The target is a methyltransferase type 11 domain-containing protein from Bacteroidota, possibly a single domain of a larger chain. Its binding site spans a helical face bearing Ile24, Phe25, Val27, Leu32 and Phe51, neighboring strands bearing Leu110, Val112, Leu147 and Val163, and the surrounding loops.

Target sequence: MLEPAGWVNSAPQAWADLGCGKGIFTVALASLLPTGSTISAIDRDADNLHFVPAKYKGTNIQTVHADFTTDLSLSPFDGILMANSLHYVRDRNVFGELLCSLLKKNGRLLIVEYDTDSANRWVPFPVSFVTLEKWASSLGFRNVTRLKERVSTYQRSKMYSAVMVFNK

The starting design is a 67-residue minibinder that meets the site with an N-terminal loop, two helices and the loop between them.

Starting binder sequence: MPVNFFDDKAELKRLAQALELAIVVFEKYKPEPPELPDLDEEDFPEAYEKASNEVFKELKKKLEKLQ

Computed backbone of the complex, before any changes:
């Protein structure tokens, strides 16, 4: 079994995937984390959690049936992933305080969202990249970086991904 | 000295690649998850395992190609 390059000598990380759905982005994250890492994959829909694998590439994935907008009573994480879940949050400023309480100093936030501010039935509180930058900066995040990589065809995707660093 | 995750250019590139592949898989399955057959309750975990394996087989295959 080959170890992923660049991760062999890193300390294990503890991450949360808030609103993990069926775990597609959870597995992508797991492929990048050092061996021995954990992901708390949190979703309010128990049927979604049945799709989430318990382990991938040396990272353990623990499912949690909970509403991530409420009190989780969890220790701070090294990082948090929110893929297609931030757009369900009506009051981003109230939620932002909760989110920051879940991150260690220098912790990472990974966001995957549609790059629009136009709401629809499935995306009630959209977060374009520009809106994300303003919101994250107001909360004390720095180095808000839009990720760009051409490993896929540019067919019809309106989604972006971003990483940022929690300074507090 | 502890290493902050995603601090260097190579790590950011691997992150971008993995998330892009996850987006591709997500958009293929998002509005219509893999179809599950009609089940009684005792068959339910096996059907979920089969559906999960198909979705993640495609994702895992794409992620392996990044190495």
């Amino acid at each position: 079994m080959l170890e992923p390059a660049g991760w062999v000598n890193s300390a294990p990380q503890a991450w949360a995937d808030l609103g993990c759905g069926k775990g597609i982005f959870t597995v992508a994250l797991a492929s990048l984390l050092p061996t021995g890492s954990t992901i708390s994959a949190i979703d309010r829909d128990a049927d979604n959690l049945h799709f989430v694998p318990a382990k991938y590439k040396g990272t353990n994935i623990q499912t949690v049936h909970a509403d991530f907008t409420t009190d989780l009573s969890l220790s701070p994480f090294d990082g948090i992933l929110m893929a297609n879940s931030l757009h369900y949050v009506r009051d981003r400023n109230v939620f932002g305080e909760l989110l920051c309480s879940l991150l260690k100093k220098n912790g990472r936030l990974l966001i995957v969202e549609y790059d629009t501010d136009s709401a629809n039935r499935w995306v009630p509180f959209p977060v374009s990249f520009v809106t994300l930058e303003k919101w994250a900066s107001s909360l004390g995040f720095r180095n808000v970086t839009r990720l760009k990589e051409r490993v896929s065809t540019y067919q019809r995707s309106k989604m972006y991904s971003a990483v940022m660093v929690f300074n507090k | 000295m502890p290493v902050n995750f995603f601090d260097d250019k190579a790590e950011l590139k691997r992150l971008a690649q993995a998330l892009e592949l996850a987006i591709v898989v997500f958009e293929k399955y998002k509005p219509e998850p893999p179809e599950l057959p009609d089940l009684d309750e005792e068959d339910f975990p096996e059907a979920y395992e089969k559906a999960s394996n198909e979705v993640f087989k495609e994702l895992k295959k794409k992620l392996e190609k990044l190495q």

All structures and outcomes here are model predictions, and none has been checked by experiment. Each design applies its substitutions to the incumbent, the best binder so far, and is compared with it. Substitutions always refer to the binder.

Design 1 combines Leu19→Ile, Glu27→Lys and Ser52→Glu, and ranks far worse than the start. Position 19, in the first helix, shifts from target Ser161 to Leu110. Lys27 still touches target Ser157 but lacks the glutamate's hydrogen bond to it. In the second helix, Glu52 trades a hydrogen bond to the backbone of target Phe51 for a salt bridge with Lys22. The new charge pair apparently cannot offset the other changes.

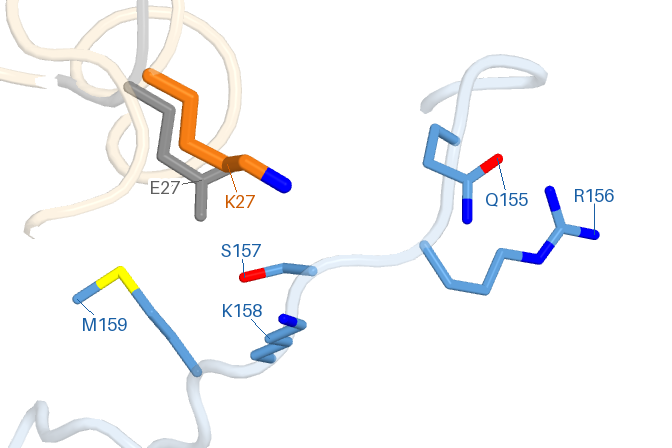
Glu27→Lys beside target Ser157 and Met159, with the old side chain gray, the new one orange and target residues blue. Dashes in these pictures mark polar contacts in a single prediction; a bond that most other predictions lack is treated as absent in the text.

Design 2, with Phe6→Tyr, Leu12→Phe and Glu64→Asp, is computed to be strongly unfavorable. The pose shifts, and Tyr6 gives up the packing that phenylalanine had against target Trp7, Trp15 and Leu32, perhaps because a hydroxyl suits that nonpolar patch poorly. The design loses even though Phe12 rests on target Leu147 and Asp64 makes polar contacts with target Tyr56 and Lys57.

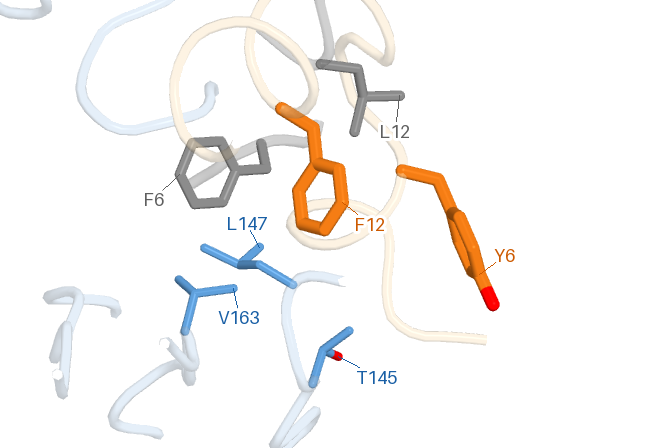
Phe6→Tyr and Leu12→Phe with target Thr145, Leu147 and Val163, the old binder overlaid on the new pose.

Design 3 makes Lys13→Ser, Val25→Lys and Lys30→Ala, a large predicted loss. The binder can no longer be placed reliably. Of these first-helix residues, only Lys30 even grazes the target, at Tyr114, so the old contacts do not explain the result.

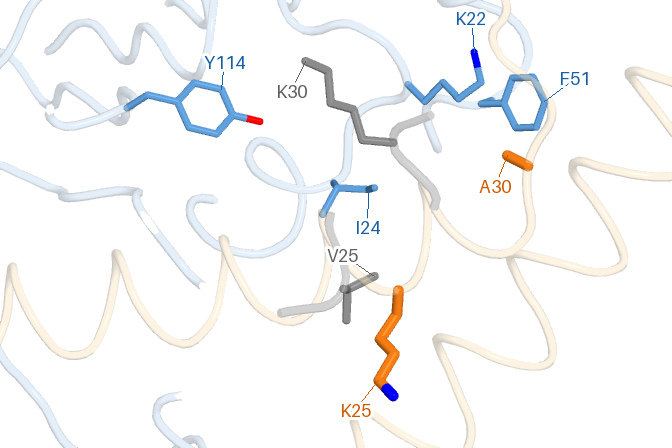
Lys30→Ala and Val25→Lys, overlaid on the earlier pose, with target Lys22, Ile24, Phe51 and Tyr114.

With Lys13→Arg, Phe56→Thr and Leu66→Trp, design 4 ranks much lower, and its placement is uncertain. Positions 13 and 66 have no lasting target contact in the incumbent, whereas Phe56 spreads from the second helix across target Gly23, Ile24, Val27, Phe51 and Pro53. Threonine is probably too small to cover that surface.

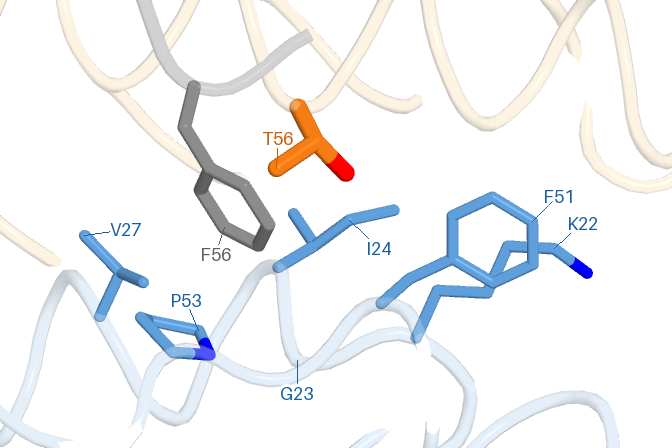
Phe56→Thr among target Gly23, Ile24, Val27, Phe51 and Pro53.

Design 5 introduces Val3→Asn, Gln17→Asp and Pro31→Met, and is predicted to be beneficial. None of the old residues engages the target consistently. Now Asp17 forms a salt bridge with target Lys148, Met31 lies against target Tyr154, and Asn3 brushes target Asn106 and Arg108. Binder Ala16 and Glu20 also reach target Lys148, and Glu27 hydrogen-bonds to target Ser152. The gain plausibly comes from extending the interface along the first helix, though no single substitution can be credited. All three are carried forward in the new incumbent.

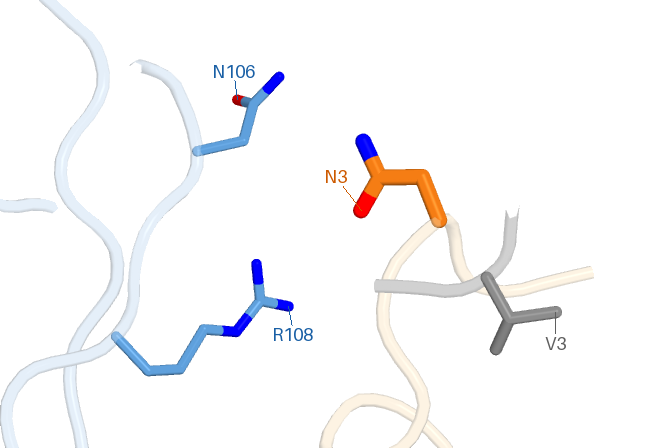
Val3→Asn near target Asn106 and Arg108, the old binder overlaid on the new pose.

Design 6 carries Glu27→Gln, Lys30→Arg and Pro34→Leu, and ranks worse. In a shifted pose, Gln27 exchanges the hydrogen bond to target Ser152 for one to the Ser157 backbone, and binder positions 30 and 31 both leave target Tyr154. Leu34, in the connecting loop, finds target Trp122, but that seems a poor return for the grip lost around Ser152 and Tyr154.

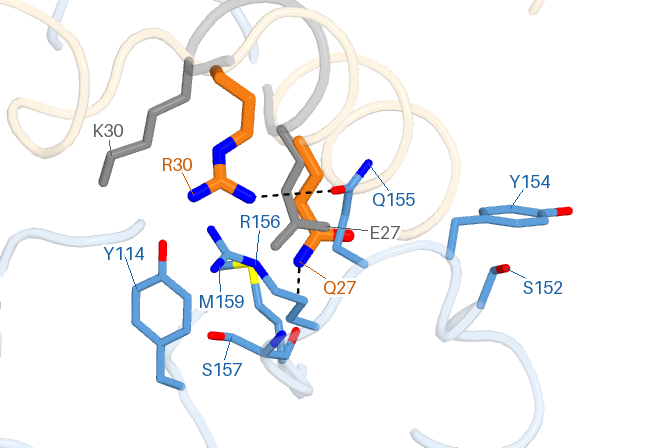
Glu27→Gln and Lys30→Arg with target Ser152, Tyr154, Arg156 and Ser157.

Leu19→Met, Ala22→Asp and Phe56→Arg make design 7 strongly deleterious in the prediction, with no dependable binding mode. In the incumbent, Leu19 sits on target Val112 and Ser161, Ala22 on target Phe25, and Phe56 on the patch around target Ile24 and Val27. Placing charges against the latter two nonpolar surfaces is likely to be costly.

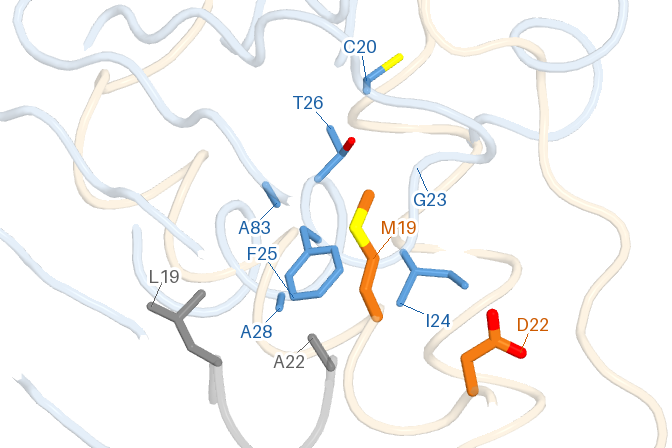
Leu19→Met and Ala22→Asp, overlaid on the earlier pose, with target residues including Ile24, Phe25 and Ala28.

Design 8, with Phe5→Leu, Tyr48→Glu and Lys60→Arg, is predicted to be neutral, so the incumbent stays. Where Phe5 touches target Ser10, Gln13 and Pro34, Leu5 nestles against Trp7, Gln13 and Trp15 and makes a backbone hydrogen bond to Arg108. Glu48 pairs with target Lys22 but leaves His50, and nearby binder residues lose contacts with target Phe51. Arg60 lies on target Tyr56 as the lysine does. Gains and losses may cancel.

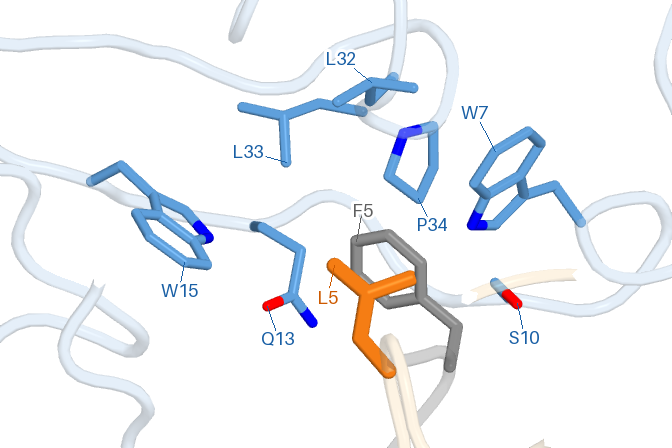
Phe5→Leu among target Trp7, Ser10, Gln13, Trp15 and Pro34.

Design 9 alters the binder's C-terminal end with Leu59→Trp, Leu63→Thr and Gln67→Arg, and ranks far lower. The two leucines normally cover target Ile24, Val27, Ala28, Ser31 and Tyr56 between them. The pose moves and none of the new residues holds a contact, suggesting that a bulky ring and a short polar side chain fit this face badly together.

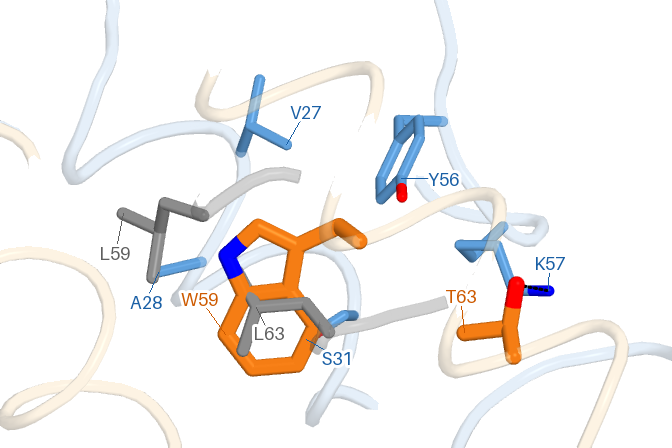
Leu59→Trp and Leu63→Thr with target Val27, Ala28, Ser31 and Tyr56, the old binder overlaid on the new pose.

Val24→Ile, Lys30→Phe and Leu63→Val give design 10 a large predicted loss. Ile24 keeps the valine's contact with target Arg150, but Phe30 does not take over the lysine's place on target Tyr154. Val63 loses target Val27 and Ala28 and only skims Ser31 and Tyr56, so hydrophobicity without leucine's reach appears insufficient there.

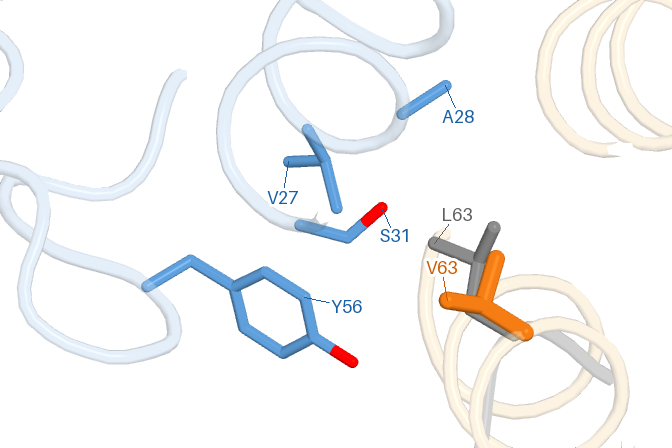
Leu63→Val facing target Val27, Ala28, Ser31 and Tyr56.

Design 11 brings together Phe5→Ile, Ala16→Leu and Leu19→Lys, and is computed to be highly unfavorable. No trustworthy pose emerges. Ala16 normally fits against target Leu147 and Lys148, where leucine may be crowded, and Lys19 would bring a charge to target Val112. The part played by Ile5 is unclear.

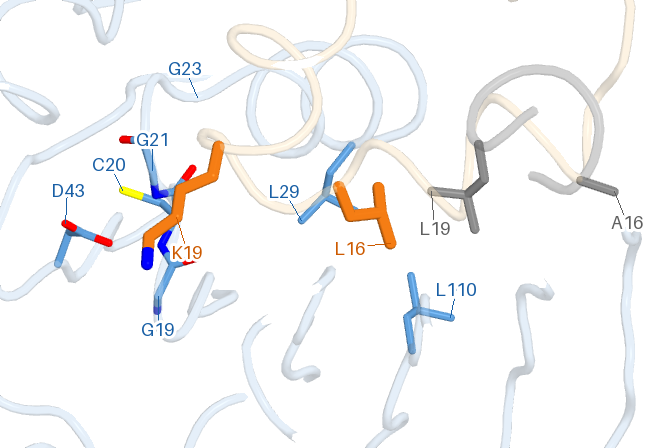
Leu19→Lys and Ala16→Leu, overlaid on the earlier pose, with target residues including Cys20, Leu29 and Leu110.

Design 12 combines Phe5→Leu, Phe26→Ser and Lys62→Arg, and ranks higher. Leu5 makes the same contacts as in design 8, and binder Asn3 now hydrogen-bonds to target Gln13 and rests on Arg108. Ser26 keeps target Phe25 while giving up Ile24 and Asn84, and position 62 stays clear of the target. A better-seated N-terminal loop may help, but Leu5 also appears in a neutral design, and the contacts do not show what Ser26 or Arg62 adds. This becomes the incumbent, with all three substitutions retained.

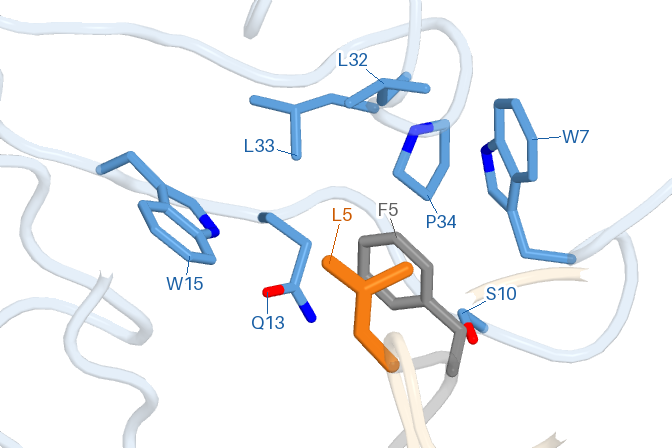
Phe5→Leu with target Trp7, Gln13, Trp15, Leu32 and Pro34.

Design 13, with Leu19→Asn, Glu20→Leu and Glu27→Gly, ranks far worse and finds no convincing position on the target. The substitutions remove the leucine on target Val112, the salt bridges from Glu20 to target Lys148 and Arg150, and the hydrogen bond to target Ser152. Any of these could matter, and glycine may also loosen the helix.

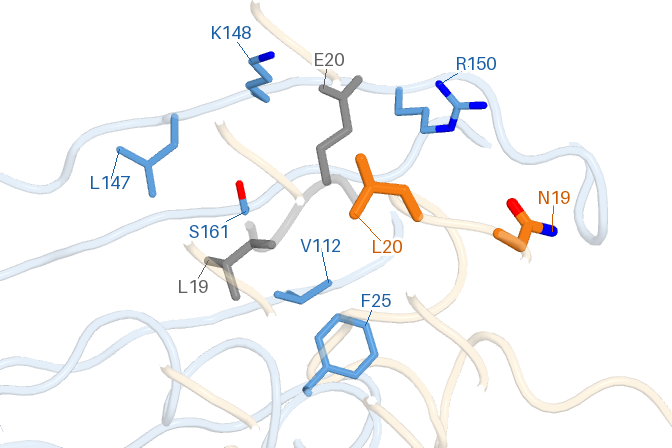
Leu19→Asn and Glu20→Leu, overlaid on the earlier pose, with target Val112, Lys148, Arg150 and Ser161.

Phe6→Ser, Leu15→Lys and Glu27→Ile, in design 14, are together predicted to be severely deleterious, leaving the pose unresolved. In the incumbent, Phe6 covers target Trp15 and Leu32, and Leu15 sits among target Leu32, Leu110, Leu147 and Val163. Polar replacements probably suit neither spot, while isoleucine cannot supply the side-chain hydrogen bond to target Ser152.

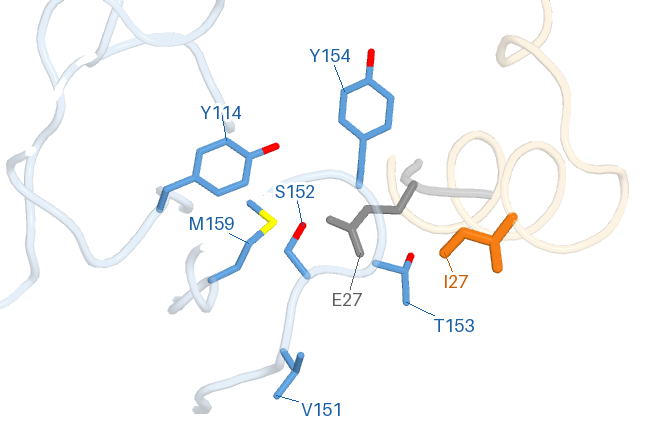
Glu27→Ile, overlaid on the earlier pose, near target Ser152, Tyr154 and Met159.

Design 15 makes Asn4→Ala, Glu27→Asn and Leu59→Lys, and ranks much lower. Position 4 is peripheral before and after. Asn27 loses target Ser152 and Tyr154, perhaps for lack of length or charge, and Lys59 abandons the nonpolar target residues Ile24 and Val27. The pose shifts, and binder Asn3 loses its hold on target Asp78 and Arg108.

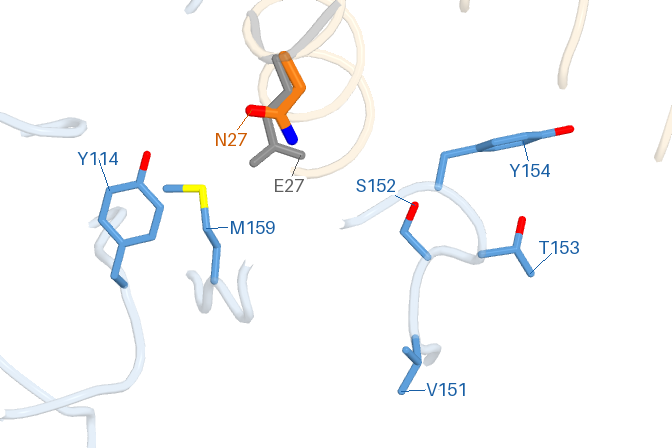
Glu27→Asn near target Ser152, Thr153 and Tyr154.

In design 16, Ala16→Val, Ala22→Gly and Leu63→Met amount to a large predicted loss. Val16 still touches target Leu147 and Lys148, but the salt bridges from binder Asp17 and Glu20 to Lys148 disappear, possibly because of the added bulk. Gly22 has only glancing contact with target Phe25, and Met63 keeps target Tyr56 while losing Val27 and Ala28.

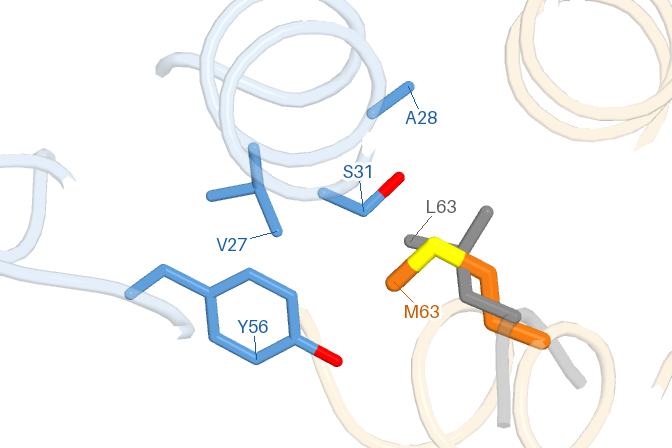
Leu63→Met facing target Val27, Ala28, Ser31 and Tyr56.

The best binder overall is design 12, which ranks far better than the start and has a confidently predicted interface. It carries Val3→Asn, Phe5→Leu, Gln17→Asp, Phe26→Ser, Pro31→Met and Lys62→Arg.

Final binder sequence: MPNNLFDDKAELKRLADALELAIVVSEKYKMEPPELPDLDEEDFPEAYEKASNEVFKELKKRLEKLQ

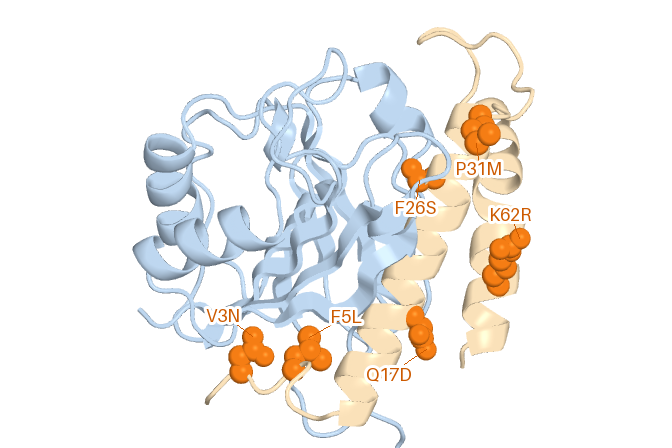
The final complex, with the target pale blue, the binder pale orange and side chains that differ from the start as orange spheres.

Because substitutions always come in groups, preferences at single positions are inferences. The predictions favor a closely fitted nonpolar center. On the binder, that means Phe6 against target Trp15 and Leu32, Leu15 and Leu19 on the strands, and small alanines at 16 and 22. The second helix contributes an aromatic ring at 56 and leucines at 59 and 63 over target Ile24, Val27 and Ala28. Position 5 accepts leucine, and position 26 does not need a ring.

Around that center, the predictions favor acidic residues at binder positions 17 and 20 facing target Lys148 and Arg150, Glu27 reaching target Ser152, Lys30 on target Tyr154, and Asn3 beside target Gln13 and Arg108. Every design that replaces binder Phe6, Ala16, Leu19, Ala22, Glu27, Lys30, Phe56, Leu59 or Leu63 ranks lower, even when the replacement is conservative. The changes to avoid are charges on the nonpolar patches, side chains of a different size or shape in the center, and new peripheral contacts bought at the expense of established ones.